# Tuning a minibinder against shikimate kinase

A loop methionine, set between a phenylalanine and a glycine, is the most distinctive residue of this site on shikimate kinase from a Bacteroidales bacterium. The binder is a helical protein of 70 residues. All structures and binding effects here are computed estimates that await experimental confirmation.

Target sequence: MTISLTGFMGCGKSSTGRALAERLGARFVDLDAEIVARQGRSIPEIFREGGESAFRAAELEALRAVIDEAGAADCDTVLALGGGTLTVPAARDLVFSRTRCVWLRTSLETIRERLGDVDASRPLFADAGKLFAARTPVYAQAPRVVDTDGLGPAEVAAAIESVFMQD

Starting binder: QFFLEEIFKFFDENKSDSYEGLSKAFKELAEYAKKQGDEELAKEFLSIAEKSKDPDDLREIYIFLMGIYN

Predicted complex (target, then binder):
């Protein structure tokens, strides 16, 4: 079984994913780390050489490989997606058809607090708000959602486990 | 854009595989923003470097920066 975690940056995909994998005795896989490992290049290097389109192509390649390897594994896998992974239609199709995807729904206010930028008038936060709004409809396509506001990684991991126990 | 090249430089130079490397890269980016006269952006980058305690969160932030400044 492969469980994938999606959500905006700062929603705790990696920390929650590690906690969930520990609870389930599963492997934890971070998609961004897999991109670096498989490409043999840093993410800034990928962007410099081929822009965002090159990064999204490398991401899709890594995603397909990780999902195939997880399907062949003799243990469960928890896969933390990147904040932009589901914006690519082919990646979204893979994730929704081949994994049990959960949206870690976190308010922009909570994300701001976790990332250390509390002034909503600042240029970086304003741009993050636009991206948050643009991406929320994509994350909302996930078949399952867990709210993370006010919860730590262990509490969110327990909530995710409870969602699957209702199946 | 010129600011994007500094992002590439600081994250390449500081090795983005550890908290210390990522945190240092954000601190250098804060100093660059300050030199460009954007004290408020410098404060944002410094806050990110100091408050985020998970290297994976820092890595997602710089991917976000690549997307908005690319």
């Amino acid at each position: 079984m492969t469980i994938s975690l999606t959500g905006f940056m700062g929603c705790g995909k990696s920390s929650t994913g590690r906690a969930l994998a520990e609870r389930l005795g599963a492997r934890f896989v971070d998609l961004d780390a897999e991109i670096v490992a498989r490409q043999g290049r840093s993410i800034p290097e990928i962007f410099r050489e081929g822009g965002e389109s090159a990064f999204r192509a490398a991401e899709l390649e890594a995603l397909r490989a990780v999902i195939d390897e997880a399907g062949a594994a003799d243990c469960d896998t928890v896969l933390a997606l990147g904040g932009g992974t589901l914006t690519v239609p082919a990646a979204r199709d893979l994730v929704f058809s081949r994994t049990r995807c959960v949206w870690l729904r976190t308010s922009l206010e909570t994300i701001r607090e976790r990332l250390g930028d509390v002034d909503a008038s600042r240029p970086l936060f304003a741009d993050a708000g636009k991206l948050f709004a643009a991406r929320t409809p994509v994350y909302a396509q996930a078949p399952r959602v867990v709210d993370t506001d006010g919860l730590g990684p262990a509490e969110v991991a327990a909530a995710i486990e409870s969602v699957f126990m209702q199946d | 854009q010129f600011f994007l090249e500094e992002i590439f430089k600081f994250f390449d130079e500081n090795k983005s595989d550890s908290y210390e490397g990522l945190s240092k890269a954000f601190k250098e980016l804060a100093e660059y923003a300050k030199k460009q006269g954007d004290e408020e952006l410098a404060k944002e980058f410094l806050s990110i470097a100091e408050k985020s305690k998970d290297p994976d969160d820092l890595r997602e932030i710089y991917i976000f920066l690549m997307g908005i400044y690319n």

Each variant makes replacements in the working design, the best binder so far.

## I7->L, Y62->L and N70->R

The combination of I7->L, Y62->L and N70->R is likely a wash. Binder Y62 rests against target I43 and P44, while binder N70 is peripheral and I7 has no lasting contact. The variant cannot be placed reliably, so its contacts are unknown. The starting binder stays.

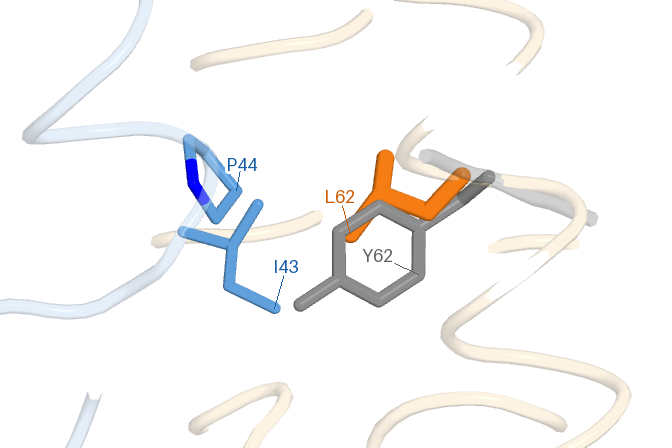
Y62->L, with the old side chain in gray, the new one in orange, and target I43 and P44 in blue. Throughout, dashed lines are the polar contacts of just the one model drawn; the description keeps to bonds found in a majority of the models.

## F8->I and E44->D

The binder is changed by F8->I and E44->D, and the predicted result is enhanced binding. Binder I8 still meets target P44 and R48. The shorter D44 keeps the salt bridge to target R122 and adds packing against V118, although a backbone hydrogen bond to L124 goes. Either replacement could be responsible, and both carry forward.

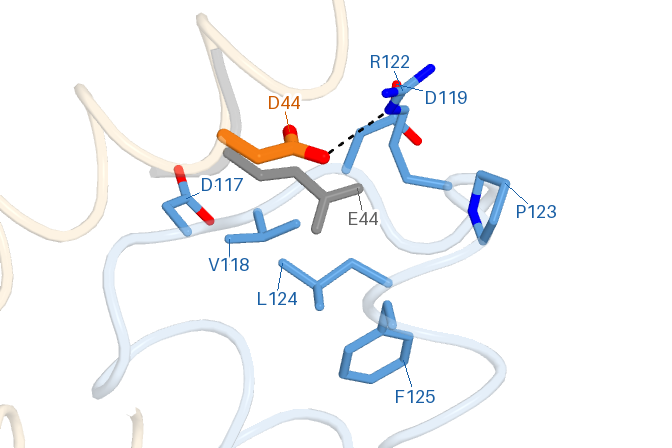
E44->D beside target V118, R122 and L124.

## I8->V, D44->Q and D57->Q

If the binder undergoes I8->V, D44->Q and D57->Q, its complex is expected to form far less readily. No dependable pose emerges. Neutral glutamine cannot reproduce the salt bridge from binder D44 to target R122, a possible cause, though packing at target P44 and L115 may also suffer. The working design stands.

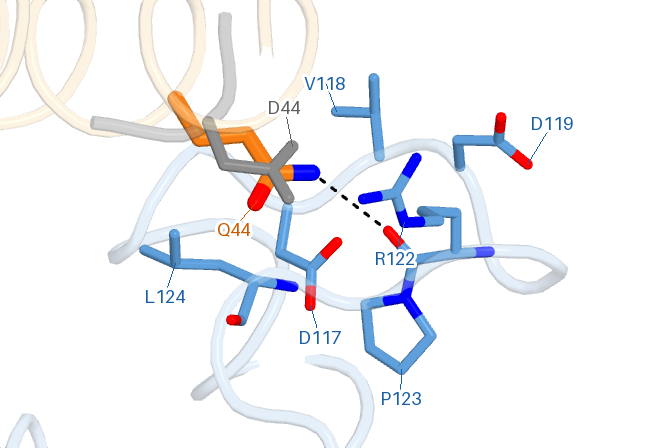
D44->Q near target V118, R122 and L124.

## D44->L, Y62->F and I63->V

Together, D44->L, Y62->F and I63->V weaken the modelled interaction. Binder L44 lies against target V118, L124 and F125 but gives up the R122 salt bridge. Binder F62 and V63 keep their predecessors' partners, so the lost charge is a plausible cause. None is kept.

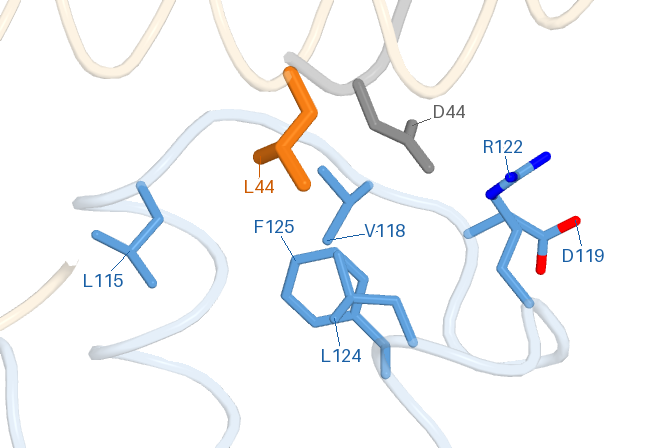
D44->L among target V118, R122, L124 and F125.

## D38->N, D54->A and L65->F

Assuming the binder acquires D38->N, D54->A and L65->F, the complex is predicted to be much less stable. Binder D38 has no regular partner, and D54 and L65 only graze target S15 and L124, respectively. With the new pose uncertain, these contacts do not explain the loss. The variant is dropped.

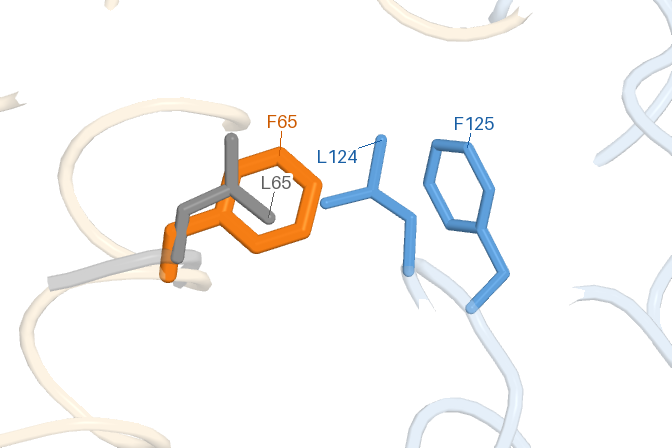
L65->F next to target L124 and F125.

## D12->E and Y62->M

Pairing D12->E with Y62->M is likely an improvement. Binder E12 retains the salt bridge to target R48 but loses the hydrogen bond to S42. Binder M62 covers target I43 and P44 as tyrosine does, while binder F11 and M66 gain packing on that patch. Flexible methionine may let its neighbors settle closer. Both replacements enter the working design.

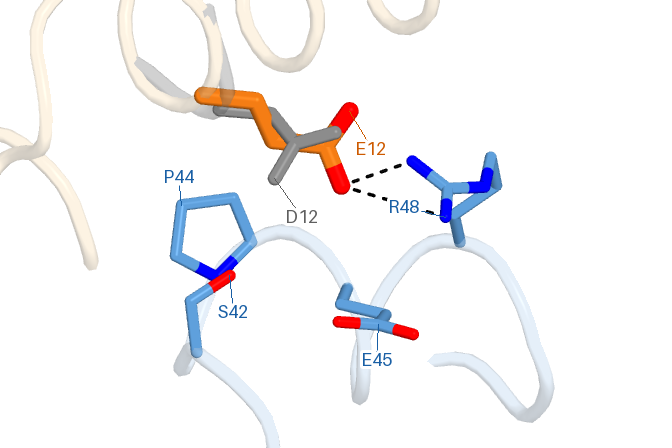
D12->E with target S42, P44, E45 and R48.

## I8->L, D17->E and N70->Q

The binder takes on I8->L, D17->E and N70->Q, and computed binding improves. Binder L8 holds target P44 and R48, while binder E17 and Q70 only brush the surface. Elsewhere, binder E5 gains a salt bridge to target R48, and binder E12 no longer sits close to target E45. Better charge pairing may explain the gain. All three carry forward.

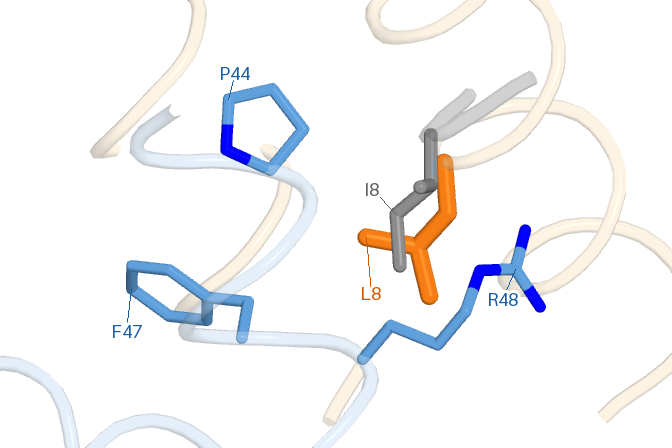
I8->L facing target P44, F47 and R48.

## S52->F and M66->W

With S52->F and M66->W, the complex is expected to form much less readily. Binder M66 nestles against target I43, P44 and F47, and binder S52 skims target R114 and G116. Large rings could crowd either spot, but there is no trustworthy pose to check this. Neither is kept.

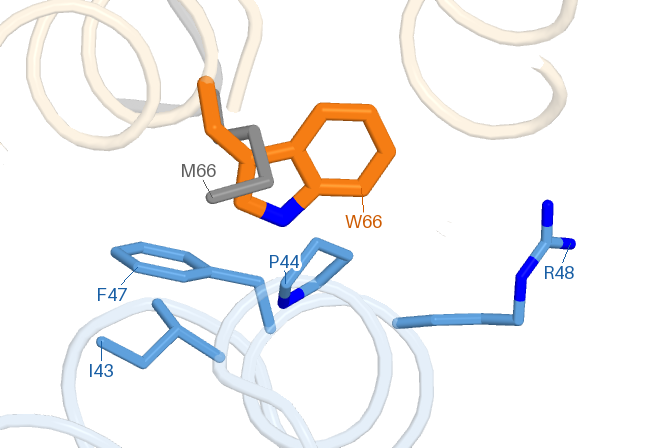
M66->W beside target I43, P44, F47 and R48.

## K9->I, R59->K and F64->S

The thing to know about K9->I, R59->K and F64->S is that they greatly weaken the predicted interaction. Binder K59 remains positive yet loses arginine's salt bridges to target D30 and D32. Serine at binder position 64 gives up the ring's packing against target M9, L124, D127, A128 and L131. Both losses probably matter, whereas binder position 9 stays marginal. The working design is unchanged.

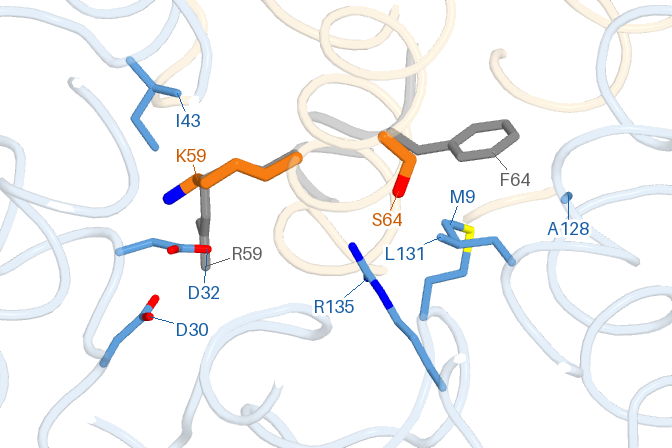
F64->S and R59->K with target M9, D30, D32, A128 and L131.

## D44->E, S52->H and I63->T

Once the binder acquires D44->E, S52->H and I63->T, the modelled complex is far less stable. Binder E44 still pairs with target R122 but leaves L124, and the polar binder T63 keeps target F55 but loses I43. A new hydrogen bond from binder H52 to the target R114 backbone apparently cannot offset the lost packing. The variant is set aside.

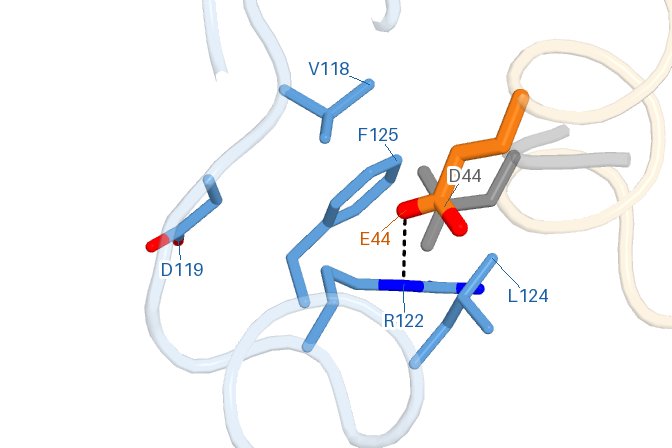
D44->E near target V118, R122, L124 and F125.

## E40->R, I48->V and E60->L

The set E40->R, I48->V and E60->L is likely a major setback. Binder E60 forms a salt bridge with target K13 and a hydrogen bond to the G83 backbone, and a leucine side chain can do neither. Binder R40 might also repel target R122. The variant's placement is unresolved, so both explanations are tentative. None carries forward.

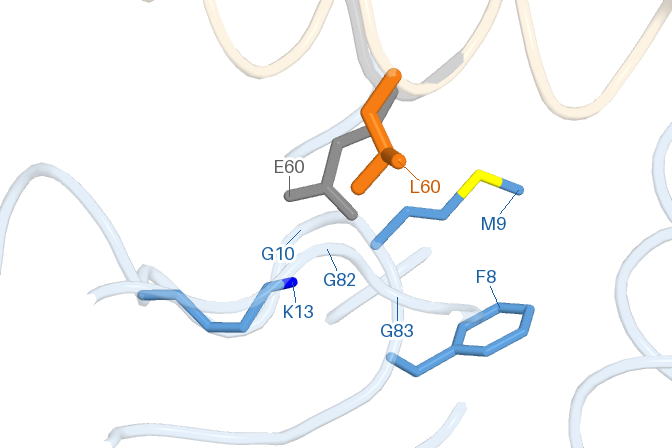
E60->L, with the variant laid onto the earlier design's pose, near target M9, K13 and G83.

## E5->L and I63->M

The binder is changed by E5->L and I63->M, and what follows is sharply impaired predicted binding. Binder L5 loses the salt bridge to target R48. Binder M63 still reaches target I43 and F55, but binder M66 slips off I43. The missing charge, the altered shape or both may be responsible. Neither is retained.

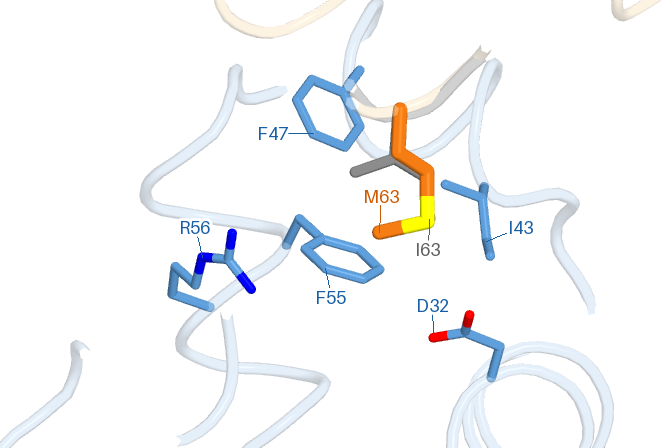
I63->M among target I43, F47 and F55.

## E12->R, E60->R and I61->T

If the binder undergoes E12->R, E60->R and I61->T, its complex is predicted to form far less readily. The original glutamates pair with target R48 and K13, so arginines could turn attraction into repulsion. Threonine also offers less nonpolar surface to target L115. No reliable pose confirms this, and the working design stands.

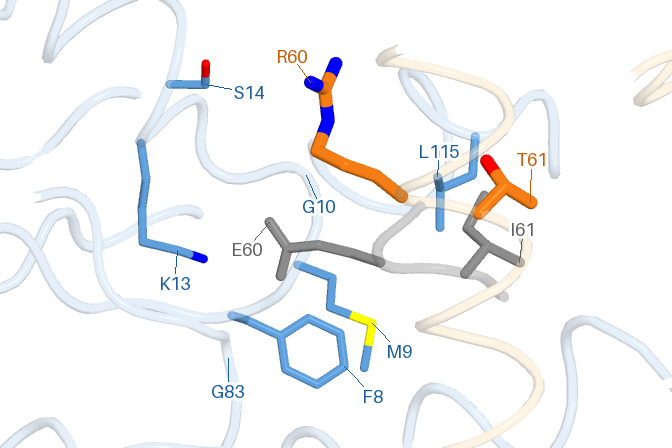
E60->R and I61->T with target M9, K13, G83 and L115.

## E17->K, L41->S and K51->R

Taken together, E17->K, L41->S and K51->R markedly weaken the computed interaction. Binder K17 reaches target V36, and binder R51 hydrogen bonds to the target E113 backbone. However, binder positions 41 and 48 lose their hold on target L124 and V118, respectively, which may outweigh those additions. The variant is dropped.

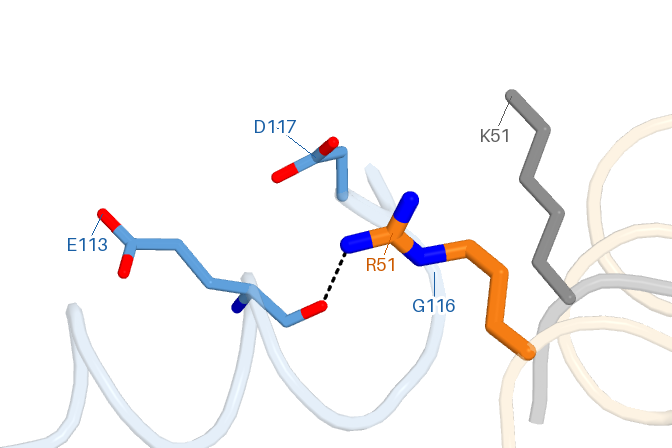
K51->R beside target E113, G116 and D117.

## K51->N, I61->L and G67->I

Assuming the binder acquires K51->N, I61->L and G67->I, the complex is expected to be more stable. Binder I67 packs against target F47 and E52, which glycine scarcely reaches. Binder L61 adds target M9 to its L115 contact, and binder N51 stays against target G116. Fuller nonpolar packing plausibly drives the gain. All three join the working design.

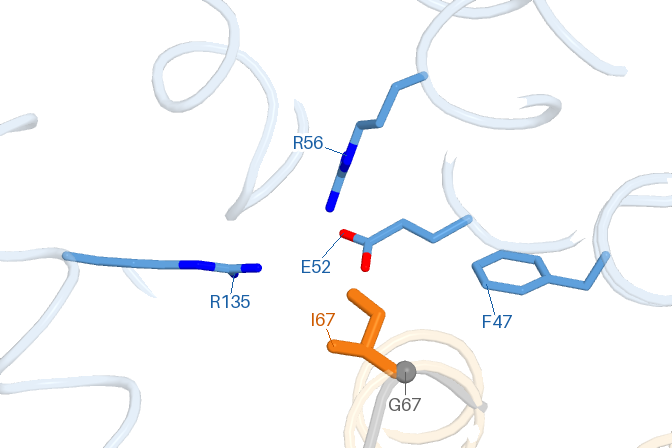
G67->I with target F47, E52, R56 and R135.

## F3->M, P55->Y and D56->E

Combining F3->M, P55->Y and D56->E is likely an improvement. Binder positions 3 and 55 have no persistent target contact before or after. Binder E56, like aspartate, touches target S14, pairs with R18 and sits near the like-charged D30. These contacts do not explain the gain. All three are kept.

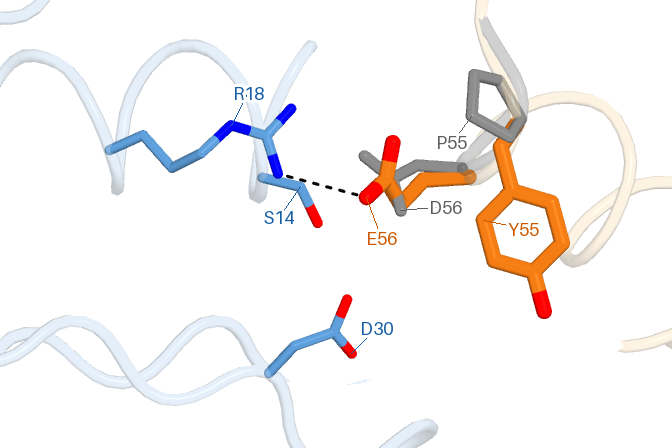
D56->E and P55->Y with target S14, R18 and D30.

## R59->L, L61->F and I67->R

The binder receives R59->L, L61->F and I67->R, and modelled binding falls steeply. Binder L59 lacks the salt bridges to target D30 and D32, a probable cost. Binder R67 pairs with target E52 but approaches the positive R135, while binder F61 keeps the same partners as leucine. The working design stays.

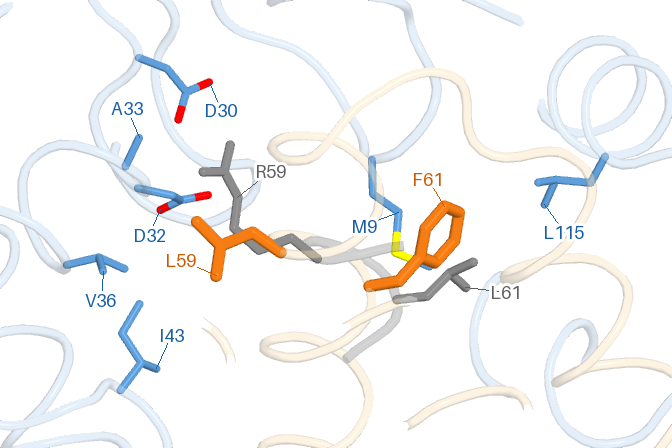
R59->L and L61->F among target M9, D30, D32, V36 and L115.

## What this target wants from a binder

The best design overall is the one completed by F3->M, P55->Y and D56->E. It also carries F8->L, D12->E, D17->E, E44->D, K51->N, I61->L, Y62->M, G67->I and N70->Q relative to the start. Its predicted binding is far better than the starting binder's, and its interface is modelled with confidence.

Final binder: QFMLEEILKFFEENKSESYEGLSKAFKELAEYAKKQGDEELAKDFLSIAENSKDYEDLRELMIFLMIIYQ

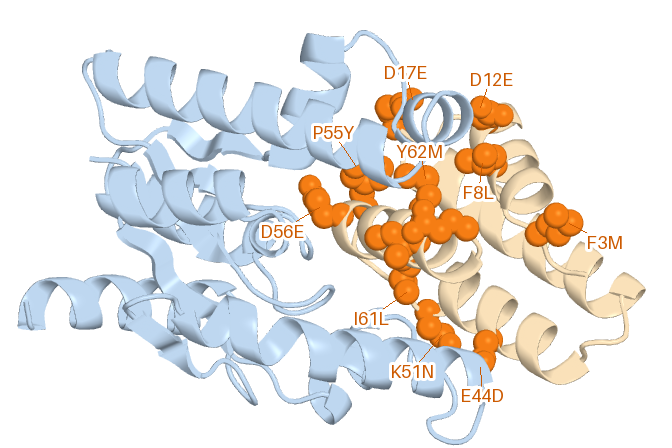
The final complex, with the target in pale blue, the binder in pale orange and side chains that differ from the start as orange spheres.

The predictions favor a binder whose fourth helix offers a broad nonpolar face. Binder L61 and F64 meet target M9, with the ring extending to L124 and L131. Binder M62, I63, M66 and I67 cover the target patch of I43, P44, F47 and F55, joined by binder L8 and F11. On the third helix, binder L41 and I48 hold target L124 and V118.

Around this packing, the predictions favor matched charges: binder glutamates at 5 and 12 for target R48, aspartate at 44 for R122, glutamate at 56 for R18, glutamate at 60 for K13, and arginine at 59 for D30 and D32.

They disfavor removing or reversing those charges, substituting even lysine at binder position 59, placing small polar residues at 41, 63 or 64, and adding large rings at 52 and 66 together. Because every variant combines replacements, each single-position preference remains an inference.